Designing a minibinder against a DUF86 domain-containing protein

The target is a DUF86 domain-containing protein from Hyphomicrobiales, or possibly one domain of it: MTAMKARRVRDYIEHIVAAIGRIESYVEGIDRAAFIKSSLVQDAVIRNFEIIGEAANKIRTVAPEFAQQQAHLRLELAYAMRNALTHGYDSVNLLTVWNTIHNDLPTMKQQMAEILRALKYDE

The starting minibinder is: MSFKYDLTSNQVFFLFQLFENYEKNDKVDPELLELYKELKGKNPSEEDLREFVEKFIEILIKQ

The two are predicted to dock like this:
């Protein structure tokens, strides 16, 4: 991967990590019942899921060989979820969103941070 | 069994639920829609749901 492509990938990974951090901040200190009652928090969370999926797709576009080698990052899944959310206008299952925040995002954040660290040191 | 996408149970159920909204707003393969209706009408195993959801992901990533 060229140095220019590596910088673009690094930037998109930073966007993903930042978006996960914003989701974590939005739900900090609230429980499931509070999340279900707050349309403002729900909308902010869902928008950041869309940001994550779009950034994941930009990585796939800019560096397809990197994306293929990093299958454990699940960039295709993040993009699929964004596309499914975009095509569904009906209410999203809020319990499933809540479970994704707490069961899936921490692992994704940790994996992205490890790759980000490796890319910065290989300059 | 080897699945292409190593999905968690939460991810499987999330995408299965989203298919209903997706098919209302977009055209889908009639065979996939029939499979969805069959699974929805019964108590499907998680393995059956994973097989369905992998087909749905392939459609979604082509957009």
């Amino acid at each position: 991967m060229t140095a220019m492509k590596a910088r673009r990938v690094r930037d998109y990974i930073e966007h993903i990590v930042a978006a996960i951090g914003r989701i974590e901040s939005y739900v900090e200190g609230i429980d499931r019942a509070a999340f279900i009652k707050s349309s403002l928090v729900q909308d902010a969370v869902i928008r950041n899921f869309e940001i994550i999926g779009e950034a994941a797709n930009k990585i796939r576009t800019v560096a397809p060989e990197f994306a293929q080698q990093q299958a454990h990052l699940r960039l295709e899944l993040a993009y699929a979820m964004r596309n499914a959310l975009t095509h569904g206008y009906d209410s999203v299952n809020l319990l499933t969103v809540w479970n994704t925040i707490h069961n899936d995002l921490p692992t994704m954040k940790q994996q992205m941070a490890e790759i980000l660290r490796a890319l910065k040191y290989d300059e | 069994m080897s699945f292409k996408y190593d999905l968690t149970s939460n991810q499987v159920f999330f995408l299965f639920q989203l298919f209903e909204n997706y098919e209302k707003n977009d055209k889908v393969d009639p065979e996939l829609l029939e499979l969805y209706k069959e699974l929805k009408g019964k108590n499907p195993s998680e393995e059956d749901l994973r097989e369905f959801v992998e087909k749905f992901i392939e459609i979604l990533i082509k957009q």

All structures and binding effects here are computed predictions, not measurements.

The first candidate swaps binder Leu18 to Ala and Glu23 to Ser, both in helix 1. Predicted binding is improved. Leu18 rests against target Ala84, which the small alanine only grazes, and position 23 has no lasting target contact in either form. Binder Tyr5, Asn10 and Gln11 gain hydrogen bonds to target Glu76, Asn99 and Asp104, respectively, while Gln17 loses one to target Thr96. Less bulk at 18 may let the helix settle differently, but neither swap is tested alone. This becomes the current lead.

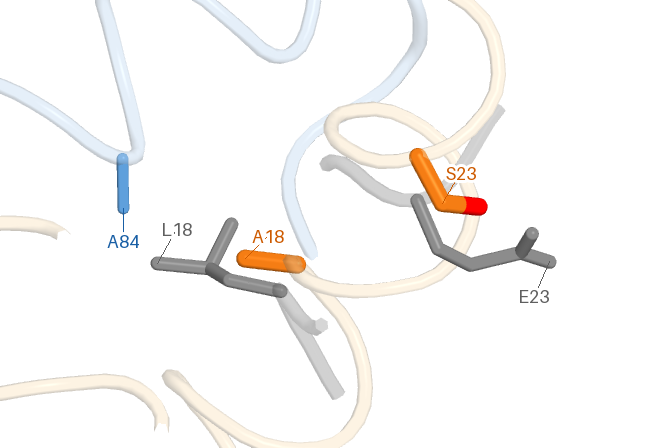
Leu18 to Ala and Glu23 to Ser, with old side chains in gray, new ones in orange and target Ala84 in blue. Dashes in these pictures mark polar contacts in a single prediction; some don't hold up in repeat predictions, and the text doesn't count them.

Next, binder Gln11 to Glu in helix 1 leaves predicted binding essentially unchanged. Both side chains lie against target Leu77. The glutamate forms a salt bridge with target Arg74, but it also replaces a hydrogen bond to target Asp104 with two negative charges close together. The gain and the cost plausibly cancel, and the lead keeps Gln11.

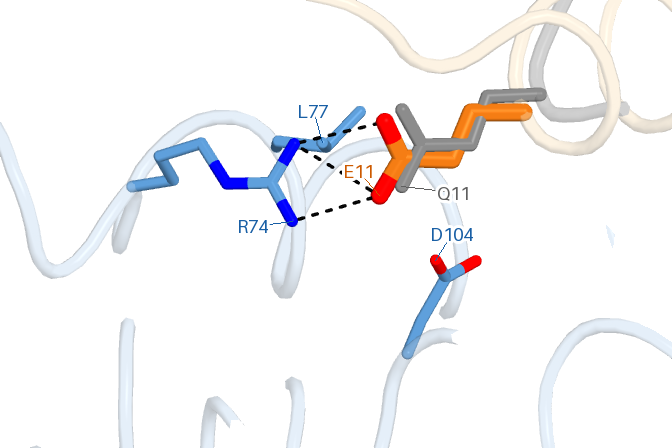
Gln11 to Glu, with target Arg74, Leu77 and Asp104.

Swapping binder Phe14 to Val, also in helix 1, is predicted to improve binding greatly. The phenylalanine touches target Met81, Leu85, Val92 and Thr96, and valine keeps all of these except Leu85. Binder Thr8 gains a hydrogen bond to target Asp104 and binder Tyr5 now meets target Leu77, although Tyr5 and Asn10 each give up a hydrogen bond. This largely nonpolar patch seems to suit a compact hydrophobic residue, perhaps because a big ring keeps its neighbors from seating well. Val14 joins the lead.

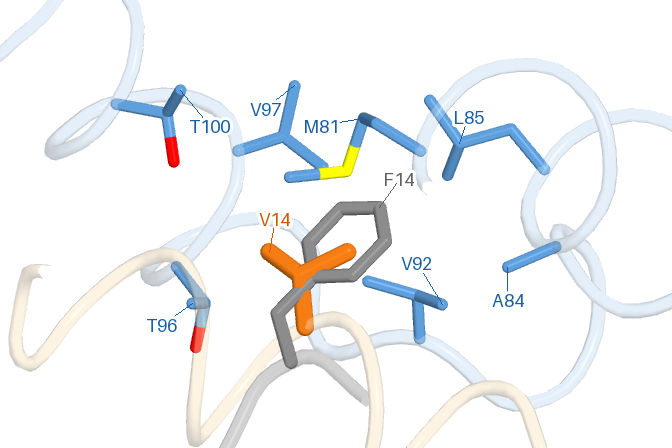
Phe14 to Val, with target Met81, Leu85, Val92 and Thr96.

A candidate combining binder Asn10 to Asp and Ala18 to Glu in helix 1 with Phe56 to Leu and Leu60 to His in helix 3 ranks far lower. It has no reliable predicted placement on the target, so only the old contacts offer clues. In the lead, Asn10 hydrogen bonds to target Asp104, which an aspartate could repel, and the other three residues all touch target Ala84, where charged or polar groups may fit poorly. No single swap can be blamed, and none is kept.

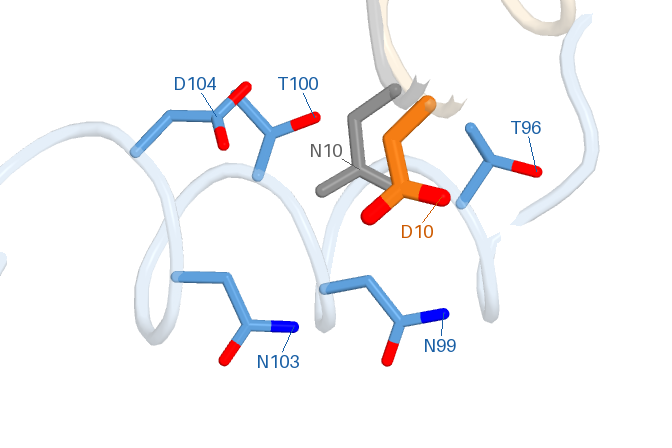
Asn10 to Asp, laid onto the earlier design's pose, with target Asn99, Thr100 and Asp104.

With only Asn10 to Gln, the design is expected to be a much weaker binder. Binder Asn10 nestles against target Asn99, Thr100 and Asp104, hydrogen bonding to the Asn99 backbone and to Asp104. Glutamine retains just the contact with Asn99 and neither bond. It carries the same amide on a chain one carbon longer, which suggests that reach matters a great deal here. Asn10 stays.

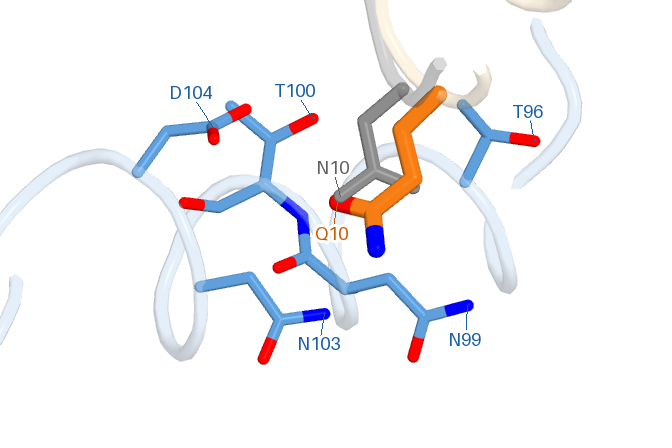
Asn10 to Gln, with target Thr96, Asn99, Thr100 and Asp104.

In helix 3, binder Leu60 to Phe is predicted to destabilize the complex. Leucine sits against target Ala80, Asn83 and Ala84, and its backbone hydrogen bonds to Asn83. Phenylalanine loses that bond and the Ala84 contact, and binder Gln63 lets go of target Tyr79 and Asn83. The rigid ring probably displaces this end of the binder, and new contacts in helix 1 do not make up for it. The lead keeps Leu60.

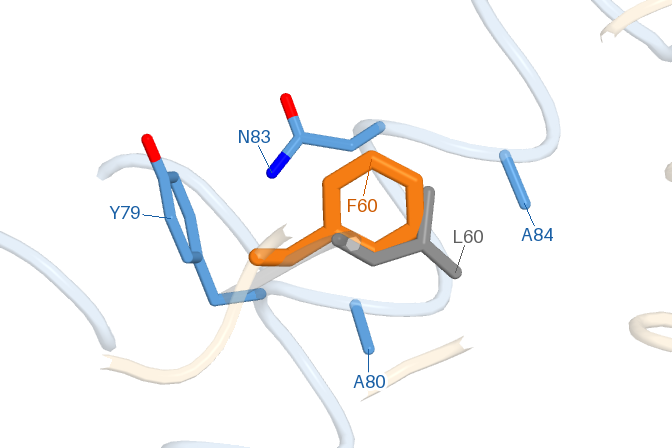
Leu60 to Phe, with target Tyr79, Ala80, Asn83 and Ala84.

Another candidate takes binder Tyr5 to Gln in the opening loop, plus Asn10 to Trp, Phe13 to Leu and Ala18 to Leu in helix 1. Predicted binding is sharply reduced, and the modelled complex is too uncertain to read. In the lead, Tyr5 covers target Glu76 and Leu77, Phe13 skims target Thr96, and Ala18 fits against target Ala84 and Gly88. Tryptophan seems unlikely to fit the polar niche of Asn10, but the effects cannot be separated. All four swaps are dropped.

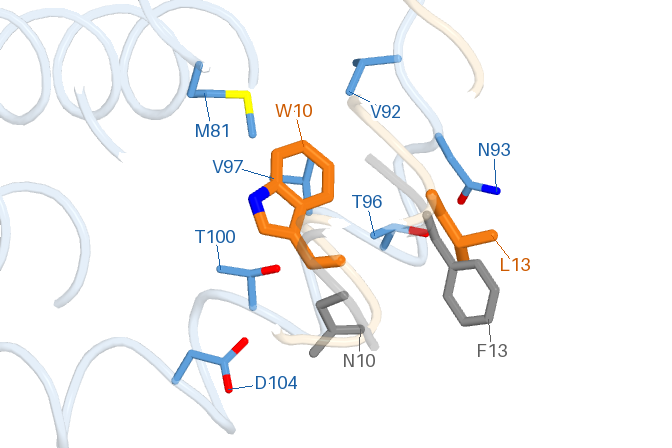
Asn10 to Trp and Phe13 to Leu, with target Asn93, Thr96, Thr100 and Asp104.

Binder Tyr22 to Thr, in helix 1, is predicted to impair binding severely. The tyrosine lies against target His87, whereas the threonine variant cannot be placed on the target with confidence. A short, branched side chain presumably cannot replace the broad surface that an aromatic ring offers the histidine. Tyr22 is retained.

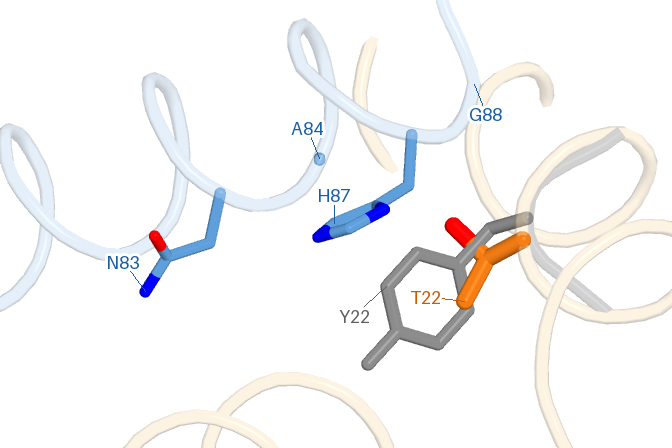
Tyr22 to Thr, laid onto the earlier design's pose, with target Asn83, Ala84, His87 and Gly88.

Changing binder Val14 to Asp, Leu15 to Phe, Glu20 to Asp and Tyr22 to Gln, all in helix 1, gives a candidate that ranks far below the current lead. No trustworthy binding geometry emerges. Aspartate would put a charge against target Met81 and Val92, and glutamine removes the ring that meets target His87. Either could be costly, though neither is isolated from the swaps at Leu15, which brushes target Ala80, Met81 and Ala84, and Glu20, which touches target Ser91. The lead is unchanged.

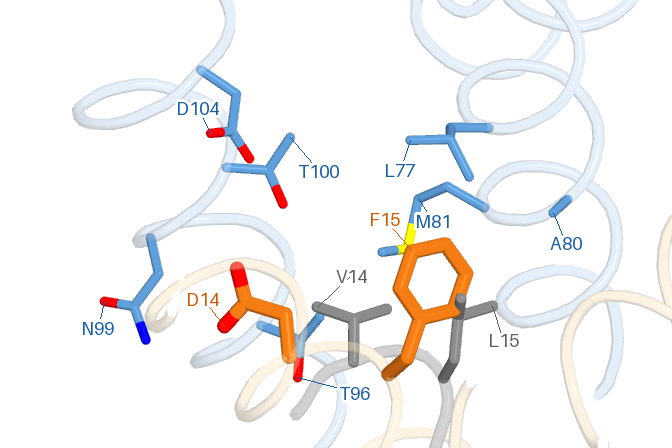
Val14 to Asp and Leu15 to Phe, with target Leu77, Ala80, Met81 and Thr96.

Back in helix 3, binder Phe56 to Tyr reduces predicted binding. Phenylalanine leans on target Ala84, but tyrosine hardly meets it. Binder Asn21 also loses its backbone hydrogen bond to target Ser91, and binder Asp26 slips off target His87. The added hydroxyl may be awkward to accommodate at a nonpolar contact, and Phe56 stays.

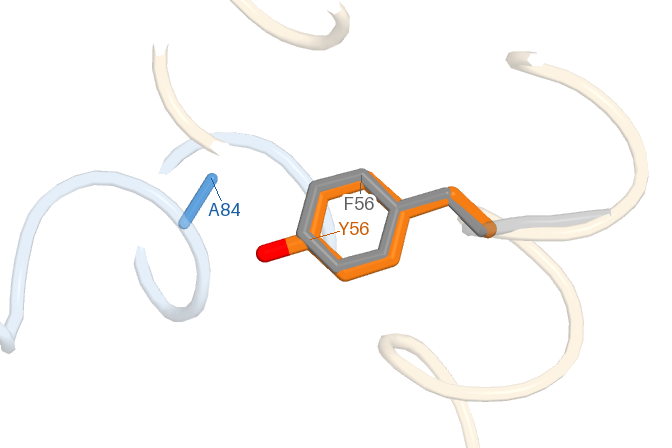
Phe56 to Tyr, with target Ala84.

On its own, binder Leu15 to Phe is predicted to stabilize the complex. Where leucine only just reaches target Ala80, Met81 and Ala84, the ring makes solid contact with them, although binder Ile57 loses its contact with Ala80. This part of the interface appears to have nonpolar space to fill, in contrast to neighboring position 14, where removing a ring helps. Phe15 is carried forward, a reminder that a poorly ranked combination can hide a useful swap.

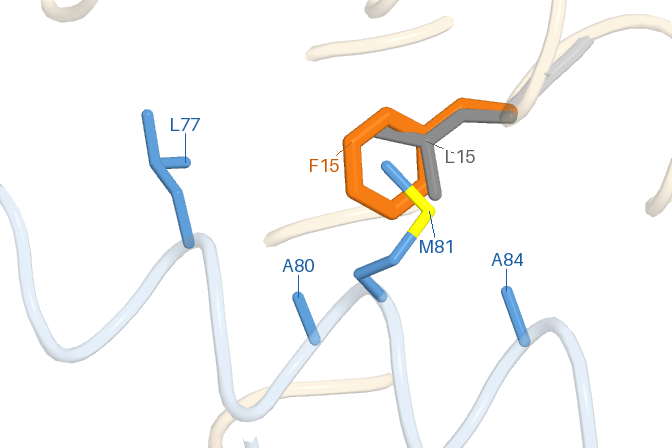
Leu15 to Phe, with target Leu77, Ala80, Met81 and Ala84.

The candidate with binder Gln17 to Tyr, in helix 1, is expected to be a weaker binder. Gln17 touches target Val92 and Asn93 and hydrogen bonds to target Thr96, to the Asn93 backbone and, through its own backbone, to target Ser91. Tyrosine keeps only the Val92 contact. Binder Thr8 also leaves target Asp104, and binder Asn10 changes hydrogen bond partners. A flexible amide that both donates and accepts hydrogen bonds likely suits this polar spot better than a ring, and the lead keeps Gln17.

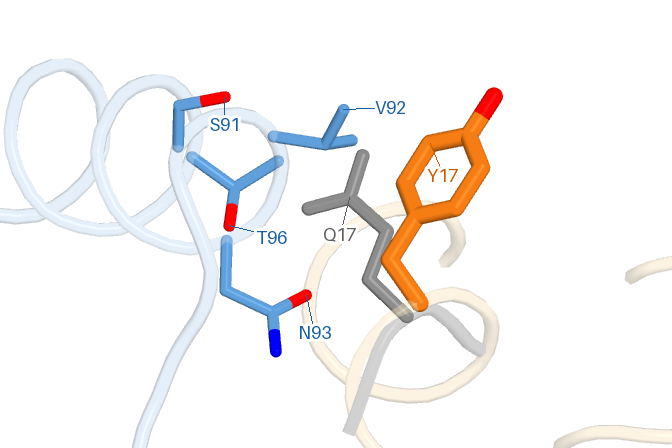
Gln17 to Tyr, with target Ser91, Val92, Asn93 and Thr96.

Next come binder Gln11 to Glu, Asn21 to Gly and Asn25 to Lys in helix 1, with Asp26 to Lys in the following loop. This candidate ranks higher. Gln11 is by now only loosely engaged, and Glu11 makes a salt bridge with target Arg74. Lys25 preserves the asparagine's contact and hydrogen bond with target His87 and adds a salt bridge to target Asp90, while Lys26 meets His87 more fully than the aspartate does. Gly21 gives up target His87 and Gly88 but keeps the backbone bond to target Ser91. Better charge pairing is a reasonable explanation, though the credit belongs to the set. All four swaps enter the current lead.

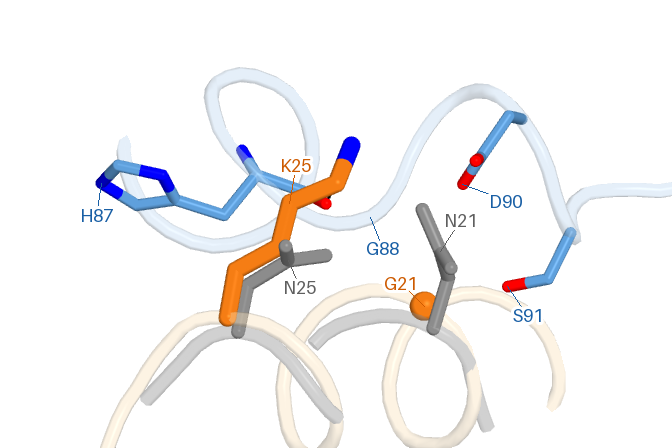
Asn21 to Gly and Asn25 to Lys, with target His87, Gly88, Asp90 and Ser91.

Together, binder Asn10 to Ser, Phe15 to His, Glu20 to Met and Leu60 to His are predicted to destabilize the complex badly. There is no dependable pose to inspect. In the lead, Phe15 and Leu60 cover target Ala80 and Ala84 from helices 1 and 3, and polar histidines may be poor substitutes on that surface. Serine could also forfeit the hydrogen bonds of Asn10, while Glu20 has only a faint contact with target Ser91 to lose. The cause remains unresolved, and the set is discarded.

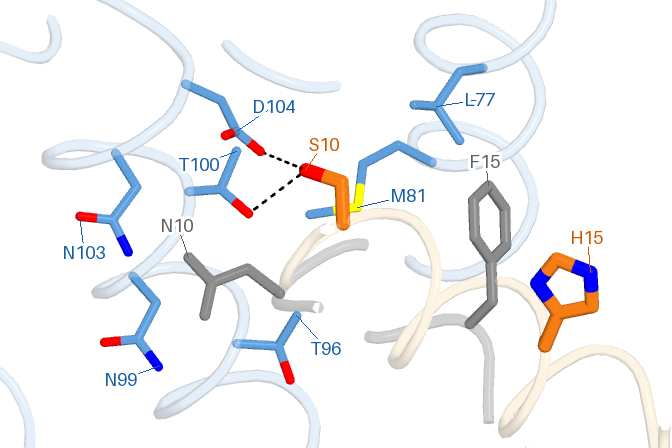
Asn10 to Ser and Phe15 to His, with target Leu77, Met81, Asn99, Thr100 and Asp104.

After the loop swap of binder Lys26 to Asn, predicted binding is about the same. The contact with target His87 fades, and binder Asn10 loses its hydrogen bond to target Asp104, but binder Lys4 gains a salt bridge with target Glu76. Lysine at 26 therefore looks dispensable, though it remains in the lead.

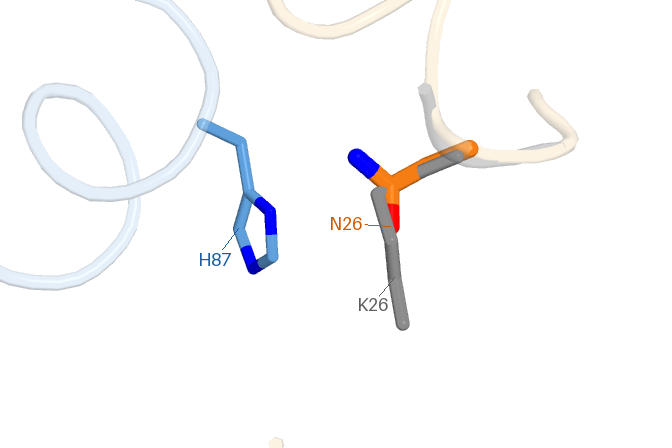
Lys26 to Asn, with target His87.

A candidate with binder Asn10 to Ser, Phe13 to Leu and Val14 to Ile in helix 1, plus Gln63 to Asp at the C-terminus, ranks about level with the lead. Ser10 stays against target Asn99 and Thr100 without the asparagine's hydrogen bonds, and position 13 still only skims target Thr96. Ile14 keeps target Met81 and Thr96 and trades Val92 for Thr100. Asp63 still touches target Asn83 but loses the backbone bond to target Tyr79. The salt bridge from binder Lys4 to target Glu76 appears again and may offset these losses. The swaps are tolerated as a group but not adopted.

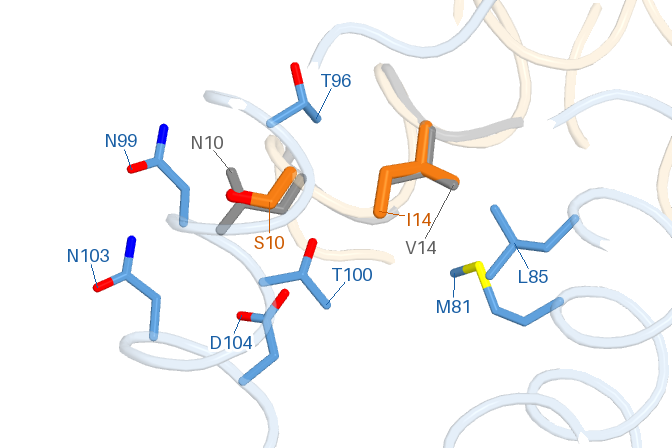
Val14 to Ile and Asn10 to Ser, with target Met81, Thr96, Asn99 and Thr100.

Pairing binder Glu11 to Leu with Ala18 to Leu is predicted to impair binding. Leu11 gives up the salt bridge to target Arg74 and puts a nonpolar group against target Asp104. Leu18 adds target Leu85 and Val92 to the alanine's contacts with Ala84 and Gly88, yet binder Asp6 and Asn10 lose hydrogen bonds to target Arg74 and Asn99, respectively. The missing charge pair, crowding at 18 or both could be responsible. Neither swap is kept.

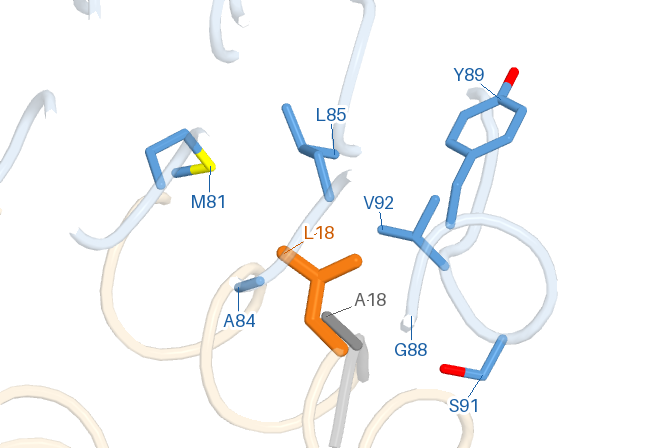
Ala18 to Leu, with target Ala84, Leu85, Gly88 and Val92.

The best design overall carries Gln11 to Glu, Phe14 to Val, Leu15 to Phe, Leu18 to Ala, Asn21 to Gly, Glu23 to Ser, Asn25 to Lys and Asp26 to Lys. It ranks far higher than the starting design, and its interface is predicted with confidence.

Its sequence is: MSFKYDLTSNEVFVFFQAFEGYSKKKKVDPELLELYKELKGKNPSEEDLREFVEKFIEILIKQ

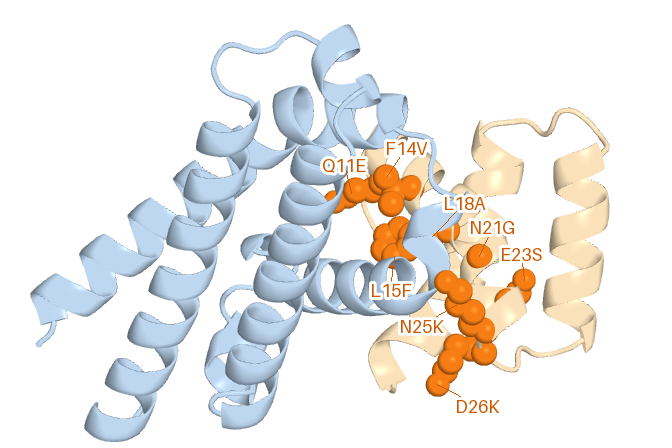
The whole final complex, with the target in pale blue, the binder in pale orange and side chains that differ from the start as orange spheres.

Against this target, the predictions favor a carefully sized nonpolar center on binder helix 1. Position 14 does best with a compact hydrophobic residue against target Met81, Val92 and Thr96, with valine preferred to phenylalanine and isoleucine tolerated in one combination. Position 15 benefits from phenylalanine over target Ala80, Met81 and Ala84. Alanine appears preferable to leucine at 18, although that position is never changed alone. From helix 3, binder Phe56 and Leu60 complete the cover around target Ala84.

Around that center, the predictions favor a short polar residue at binder position 10 beside target Asn99 and Thr100, glutamine at 17 for hydrogen bonds to target Asn93 and Thr96, and tyrosine at 22 against target His87. Binder Glu11 and Lys25 pair with target Arg74 and Asp90, but their predicted benefit is seen only within a group of swaps. The clearest things to avoid are lengthening 10 to glutamine, putting a ring at 14, 17 or 60, shrinking 22 to threonine and adding a hydroxyl at 56. Charged or polar residues in the nonpolar center also look unfavorable, though that evidence comes only from combined swaps.